# Reading the interface of a methyltransferase minibinder

The target is a methylated-DNA--protein-cysteine methyltransferase, a DNA repair protein, from the Terrabacteria group; the sequence may represent just one domain. The site combines helical surfaces with an adjoining loop, and a 66-residue minibinder faces it with two helices.

Target sequence: MDGAGFQGRVAAAVAAIPPGTVSTYGEVAVEAGFTTGASRAVGNVLQRVEGLPWWRVVTASGRLVPGLEERHAQLLRAEGVALSAGRVGLPGARRPASSARPPAGEHR

Starting binder: SIADMTRAQKLREMEHLEAILEWLQQEIDRLSRKMKGDKKAQREKASYEKNFAEYKAEFEALKAAL

Backbone model:
């Protein structure tokens, strides 16, 4: 793995997410040394690099991978991650009583 | 917003975008060498091309605002 390149830094950040926890695409981007603006390219790395714990990465609103929701949920539940209405409950992503808008910064 | 960024912040963000664009270009070139009937590779390539265009536009906007 090329630890100096964009792909290598993202892969290392994802590989470091502990079992039973999740990160957002934006958090992975920042951990890799970039900005949250790199979130879409993080998604591309997860598609490219096999063997990463991709299921530990969700959107800022806790949304699972479109088209793979059932498999993604199975992997998360196997690690003890709770889901509500098909989403992971995240700090700051829990619905404030007055807000109907999707969280800002969600890339997918 | 770009308007709120200092020159140093713009230059640092452009450096990050260059790394992302370089990686996306390499992946687009790799995927272009795959067979045209490989639908998975074509979907991946389209996704990378979309992101490349978006990041390129952001890079150019920062450059113009220096």
């Amino acid at each position: 793995m090329d630890g100096a390149g964009f792909q290598g830094r993202v892969a290392a950040a994802v590989a470091a997410i502990p079992p039973g926890t999740v990160s957002t695409y934006g958090e992975v981007a920042v951990e890799a040394g970039f900005t949250t603006g790199a979130s879409r390219a993080v998604g591309n790395v997860l598609q490219r690099v096999e063997g990463l714990p991709w299921w530990r990465v969700v959107t800022a609103s806790g949304r699972l991978v479109p088209g793979l929701e059932e498999r993604h949920a199975q992997l998360l539940r196997a690690e003890g991650v709770a889901l509500s209405a098909g989403r992971v409950g995240l700090p700051g992503a829990r619905r404030p009583a007055s807000s109907a808008r999707p969280p800002a910064g969600e890339h997918r | 917003s770009i308007a709120d960024m200092t020159r140093a912040q713009k230059l640092r963000e452009m450096e990050h975008l260059e790394a992302i664009l370089e990686w996306l270009q390499q992946e687009i070139d790799r995927l272009s060498r795959k067979m045209k009937g490989d639908k998975k590779a074509q979907r991946e390539k389209a996704s990378y091309e979309k992101n490349f265009a978006e990041y390129k536009a952001e890079f150019e906007a920062l450059k113009a605002a220096l």

All structures and effects of edits here come from computational prediction, not measurement. Each mutant is made from and compared with the current lead, initially the starting binder. Residues belong to the binder unless marked as the target's.

## Both helices and the central patch

Had the binder carried His16 to Glu, Met35 to Pro, Ser47 to Gln and Asn51 to Asp, would it hold the target more firmly?

Prediction: No, far less firmly. Originally, His16 rests against target Phe34, Ser47 and Asn51 hydrogen-bond to target Asn44, and Met35 lies in a loop without lasting target contact. The mutant cannot be placed reliably, and no single edit can be blamed.

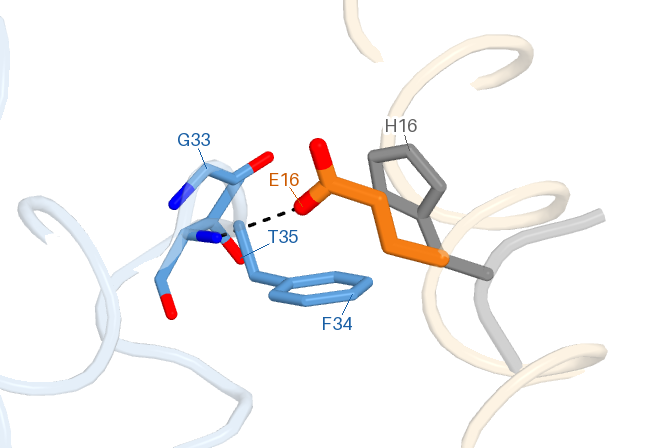
His16 to Glu, with the old side chain gray, the new one orange, and target Gly33, Phe34 and Thr35 blue. Here and below, any dashes link polar atoms that lie close in one sampled model; a bond that most other predictions lack is treated as absent in the text.

Good or bad for binding: Trp23 to Gly?

Prediction: Very bad. From the first helix, Trp23 covers target Phe6, Gln7, Asn44 and Val45 and hydrogen-bonds to target Gln7. Glycine has no side chain to replace that broad ring, which probably explains why no convincing complex emerges.

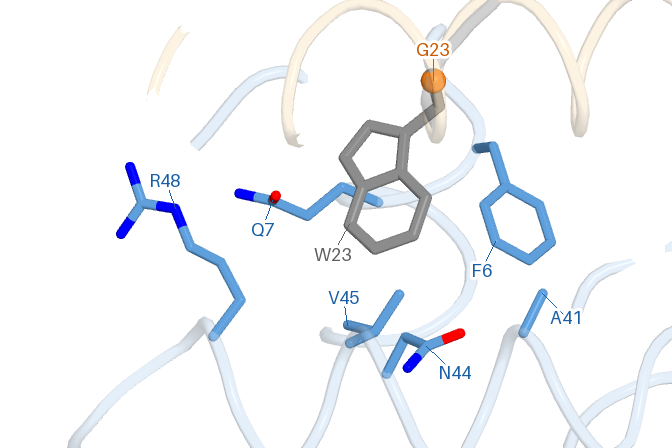
Trp23 to Gly, overlaid on the earlier pose near target Phe6, Gln7, Asn44 and Val45.

## Charges along the first helix

At a best estimate, does Glu15 to Lys strengthen, weaken or preserve binding?

Prediction: It strengthens binding greatly, and this mutant becomes the current lead. The edit reverses a charge, but neither side chain touches the target consistently, so direct contacts do not explain the gain.

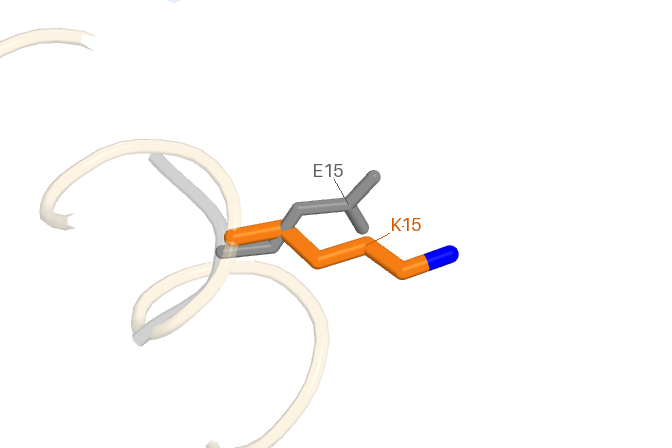
Glu15 to Lys, with no target residue near enough to draw.

What consequence does Glu27 to Asn have for binding?

Prediction: Binding becomes much weaker. Glu27 lies against target Arg48 and forms a salt bridge with it. Shorter, neutral asparagine cannot pair charges, a likely reason the binder's placement becomes uncertain.

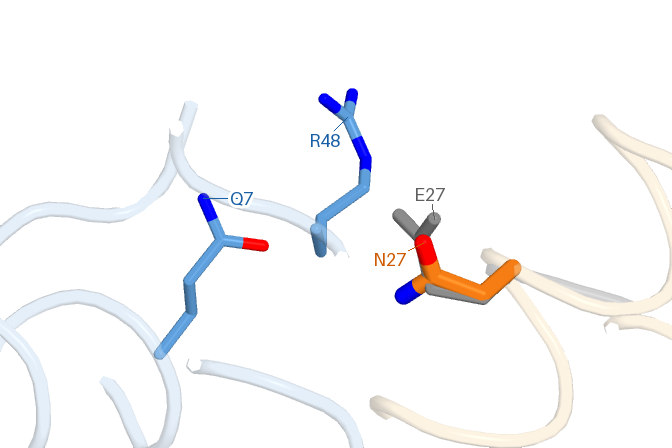
Glu27 to Asn, overlaid on the earlier pose near target Gln7 and Arg48.

## Around target Asn44

True or false: Ser47 to Lys would cost the binder some binding.

Prediction: True, much is lost. Ser47, on the second helix, hydrogen-bonds to target Asn44, whereas lysine only grazes target Gln47. A long, positive side chain may be a poor match for this arginine-bearing target helix.

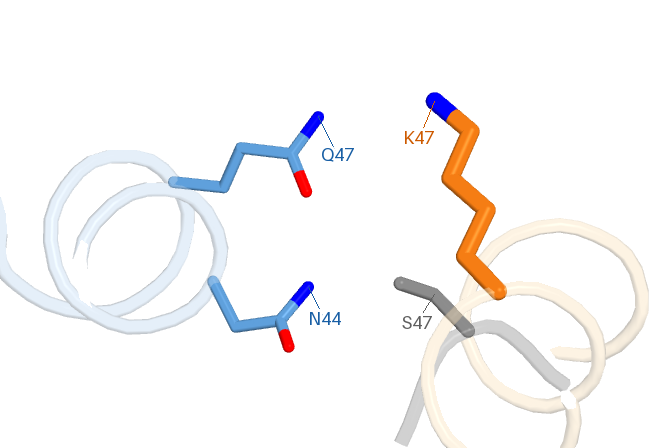
Ser47 to Lys beside target Asn44 and Gln47.

With Asn51 to Met, would the binder hold on more firmly?

Prediction: No, far less firmly. Methionine trades the hydrogen bond to target Asn44 for packing against target Arg40 and Ala41. Ser47 also loses its hydrogen bond, while Trp23 and Tyr55 lose touch with target Arg48 and Ala38, respectively. Leaving target Asn44 without a replacement hydrogen-bond partner may be the main cost.

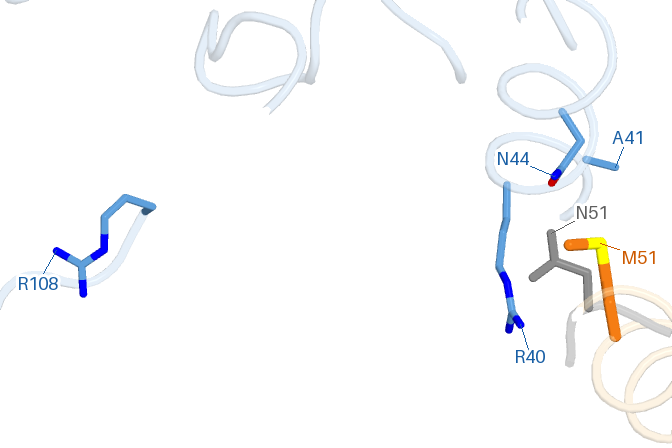
Asn51 to Met beside target Arg40, Ala41 and Asn44.

## The target loop and its neighbours

Is His16 to Ile good or bad for binding?

Prediction: Bad. Isoleucine keeps the contact with target Phe34 but lacks histidine's hydrogen bond to the backbone of target Gly33. Ala19 and Ile20 also part from target Phe34, suggesting that a side chain branched near the backbone disturbs the local fit.

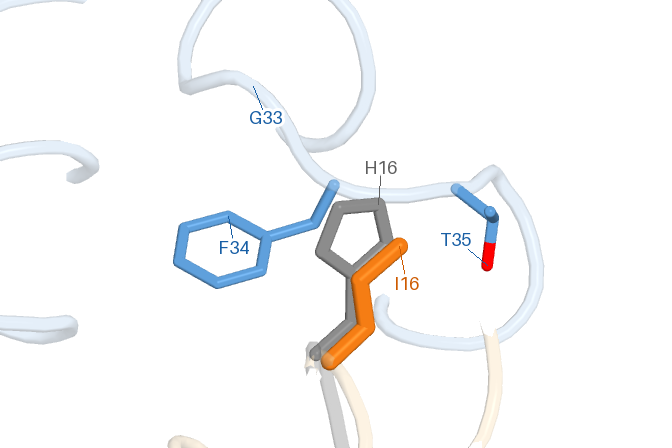
His16 to Ile beside target Gly33, Phe34 and Thr35.

Would you expect Glu13 to Asp, Ala19 to Gly, Ile20 to Ala and Trp23 to Glu together to strengthen, weaken or preserve binding?

Prediction: They weaken it greatly. In the current lead, Glu13 brushes target Thr35, Ala19 meets target Phe34, Ile20 contacts target Phe6, Phe34 and Ala38, and Trp23 spans the central patch. The mutant has no dependable bound arrangement. Removing so much nonpolar surface is a plausible cause, though the edits cannot be separated.

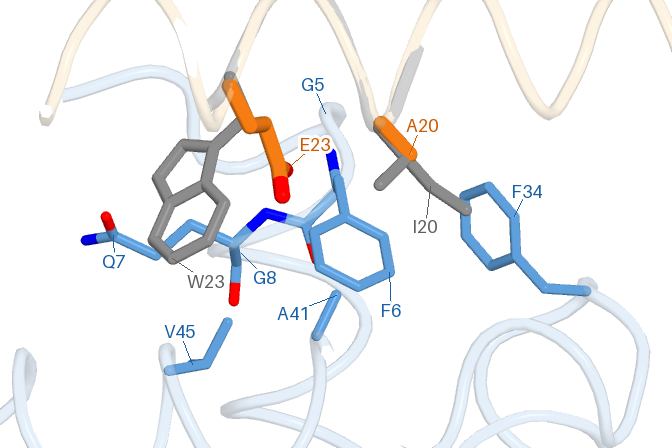
Trp23 to Glu and Ile20 to Ala, overlaid on the earlier pose near target Phe6, Gln7, Phe34 and Val45.

## From target Arg40 across the site

How does Glu54 to Trp affect binding?

Prediction: Binding becomes much weaker. Glu54, on the second helix, forms a salt bridge with target Arg40. With tryptophan the binder finds no clear position, perhaps because of the lost charge, the added bulk or both.

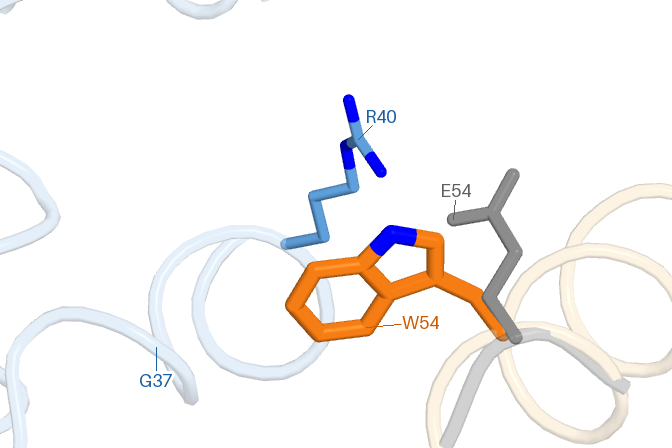
Glu54 to Trp, overlaid on the earlier pose near target Gly37 and Arg40.

True or false: combining His16 to Leu, Ala19 to Pro, Leu24 to Tyr and Asn51 to Met would cost some binding.

Prediction: False; binding improves, and all four edits join Lys15 in the current lead. Leu16 and Pro19 keep their predecessors' contact with target Phe34, although the bond to target Gly33 disappears. Where Leu24 only skimmed target Asn44, Tyr24 hydrogen-bonds to it and rests against target Ala41. Met51 lies along target Arg40.

Positions 47 and 51 both give up their hydrogen bonds to target Asn44, and Ile20 and Tyr55 lose some packing against the target loop. Tyrosine's hydroxyl may supply the partner missing when Met51 came alone, but the gain belongs to the combination.

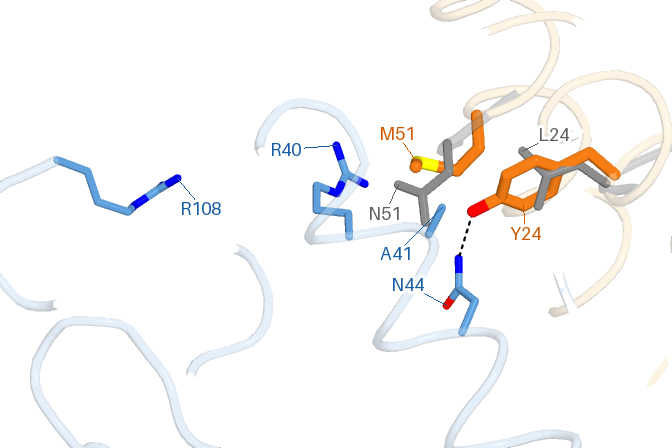
Asn51 to Met and Leu24 to Tyr beside target Arg40, Ala41 and Asn44.

Would Tyr24 to Leu, Leu31 to Ala, Ser47 to Arg and Met51 to Asn give a firmer hold?

Prediction: No, a far looser one. Leu24 loses tyrosine's hydrogen bond and packing, while Asn51 regains its bond to target Asn44. Arg47 bonds to target Gln47, where serine had no lasting contact, and position 31 stays out of the interface. Ile20 and Tyr55 also gain contacts, so the contacts do not readily explain the loss. The positive residue at 47 echoes the Lys47 mutant, but its role is not isolated.

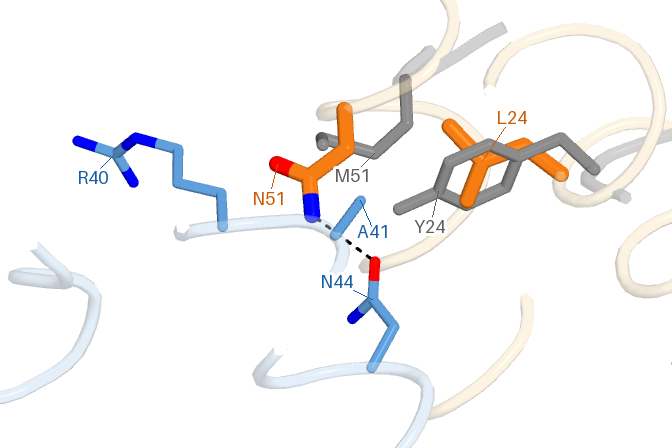
Met51 to Asn and Tyr24 to Leu beside target Arg40, Ala41 and Asn44.

## The binding face of the first helix

Good or bad for binding: Glu27 to Asp?

Prediction: Very bad. Aspartate keeps the negative charge but is one carbon shorter, and no reliable complex results. Together with the Asn27 mutant, this suggests that the salt bridge to target Arg48 depends on glutamate's reach.

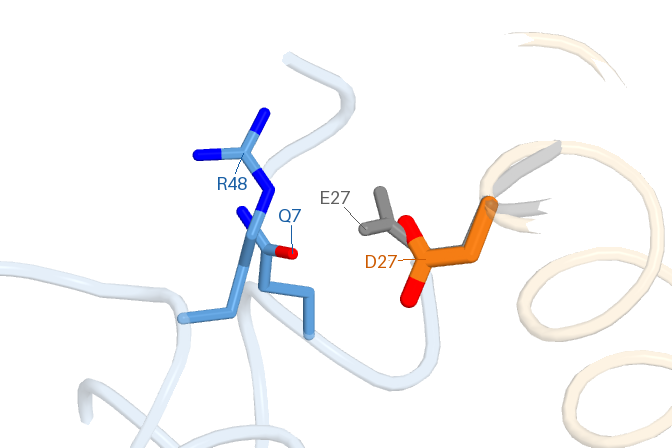
Glu27 to Asp, overlaid on the earlier pose near target Gln7 and Arg48.

By your estimate, does Ile20 to Tyr strengthen, weaken or preserve binding?

Prediction: It weakens binding sharply. Ile20 nestles against target Phe6 and Phe34. The mutant's placement is unresolved, but a larger ring with a polar tip may not fit this nonpolar space.

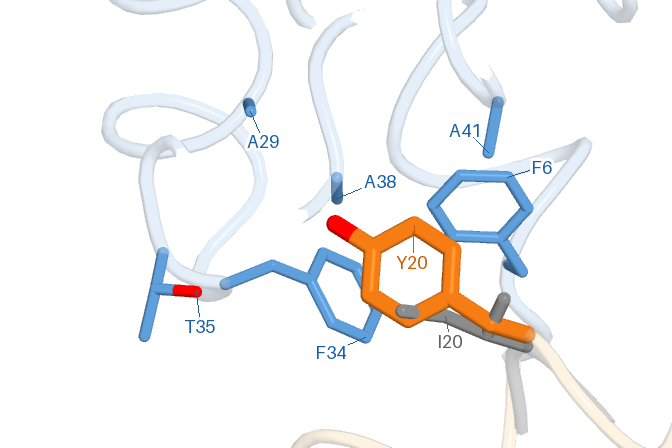
Ile20 to Tyr, overlaid on the earlier pose near target Phe6, Phe34 and Ala38.

What does Trp23 to Gly do to binding in the current lead?

Prediction: Binding becomes much weaker. The edit removes the ring spanning target Phe6, Gln7, Asn44, Val45 and Arg48, along with its hydrogen bond, and docking is again uncertain. The edits accumulated since the start apparently cannot compensate.

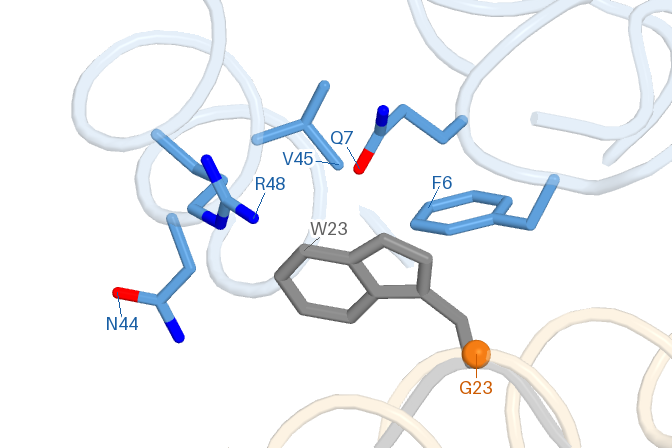
Trp23 to Gly, overlaid on the earlier pose near target Phe6, Gln7, Val45 and Arg48.

True or false: Glu13 to Ala, Leu16 to Arg, Tyr24 to His and Met51 to Phe would together cost some binding.

Prediction: True, a great deal is lost. Glu13 hardly reaches target Thr35, but the other edits put a charge beside target Phe34, shorten the partner of target Asn44 and set a rigid ring by target Arg40. Any could matter, and there is no trustworthy bound structure to distinguish them.

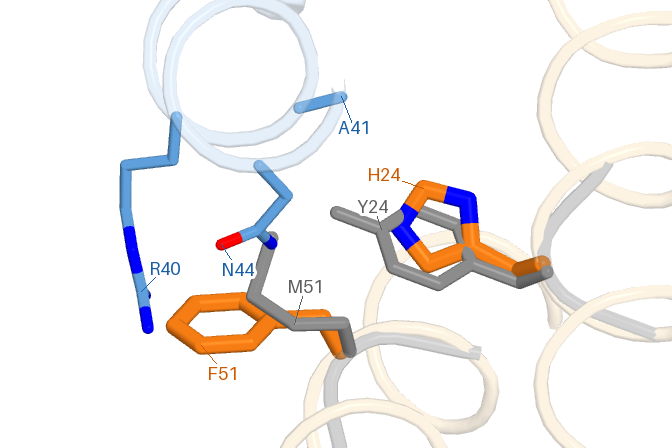
Met51 to Phe and Tyr24 to His, overlaid on the earlier pose near target Arg40, Ala41 and Asn44.

With Pro19 to Gln, would the binder grip more firmly?

Prediction: No, less firmly. Both residues touch target Phe34, so contacts alone leave the difference unexplained. A compact, nonpolar side chain may suit that ring better than a flexible, polar one.

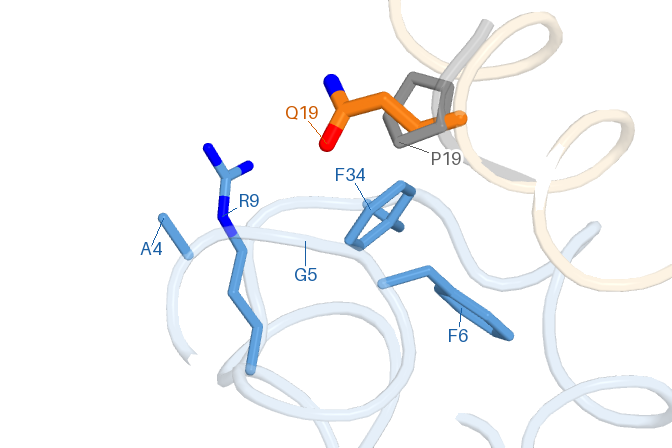
Pro19 to Gln beside target Phe6, Arg9 and Phe34.

## The whole interface

The best design carries Glu15 to Lys, His16 to Leu, Ala19 to Pro, Leu24 to Tyr and Asn51 to Met. Its interface is confidently modelled, and its predicted binding is far better than the starting binder's.

Final binder: SIADMTRAQKLREMKLLEPILEWYQQEIDRLSRKMKGDKKAQREKASYEKMFAEYKAEFEALKAAL

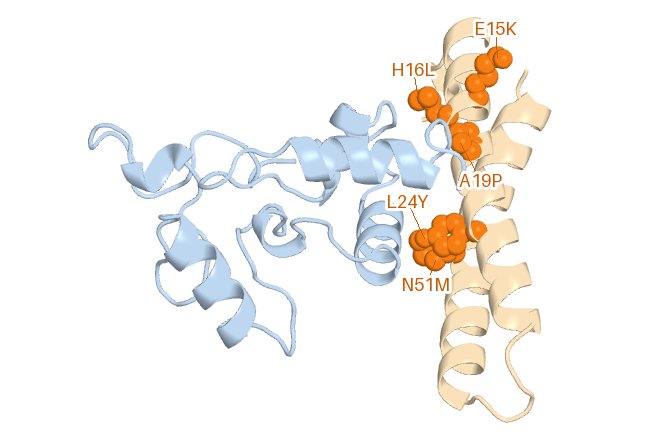
The final complex, with the target pale blue, the binder pale orange and side chains that differ from the start as orange spheres.

The predictions favor a nonpolar core: broad, aromatic Trp23 over target Phe6 and Val45, medium-sized Ile20 against target Phe6 and Phe34, and Leu16 and compact Pro19 beside target Phe34. Around it, they favor glutamates at 27 and 54 to reach target Arg48 and Arg40, and a hydrogen-bond partner for target Asn44, here Tyr24. Lys15 helps without an evident contact, while Leu16, Tyr24 and Met51 are supported only as part of a combination.

The predictions argue against stripping the ring from 23, placing tyrosine at 20, shortening Glu27 or replacing Glu54 with a bulky neutral residue. They also disfavor isoleucine at 16, glutamine at 19, a long positive side chain at 47, and methionine at 51 introduced alone.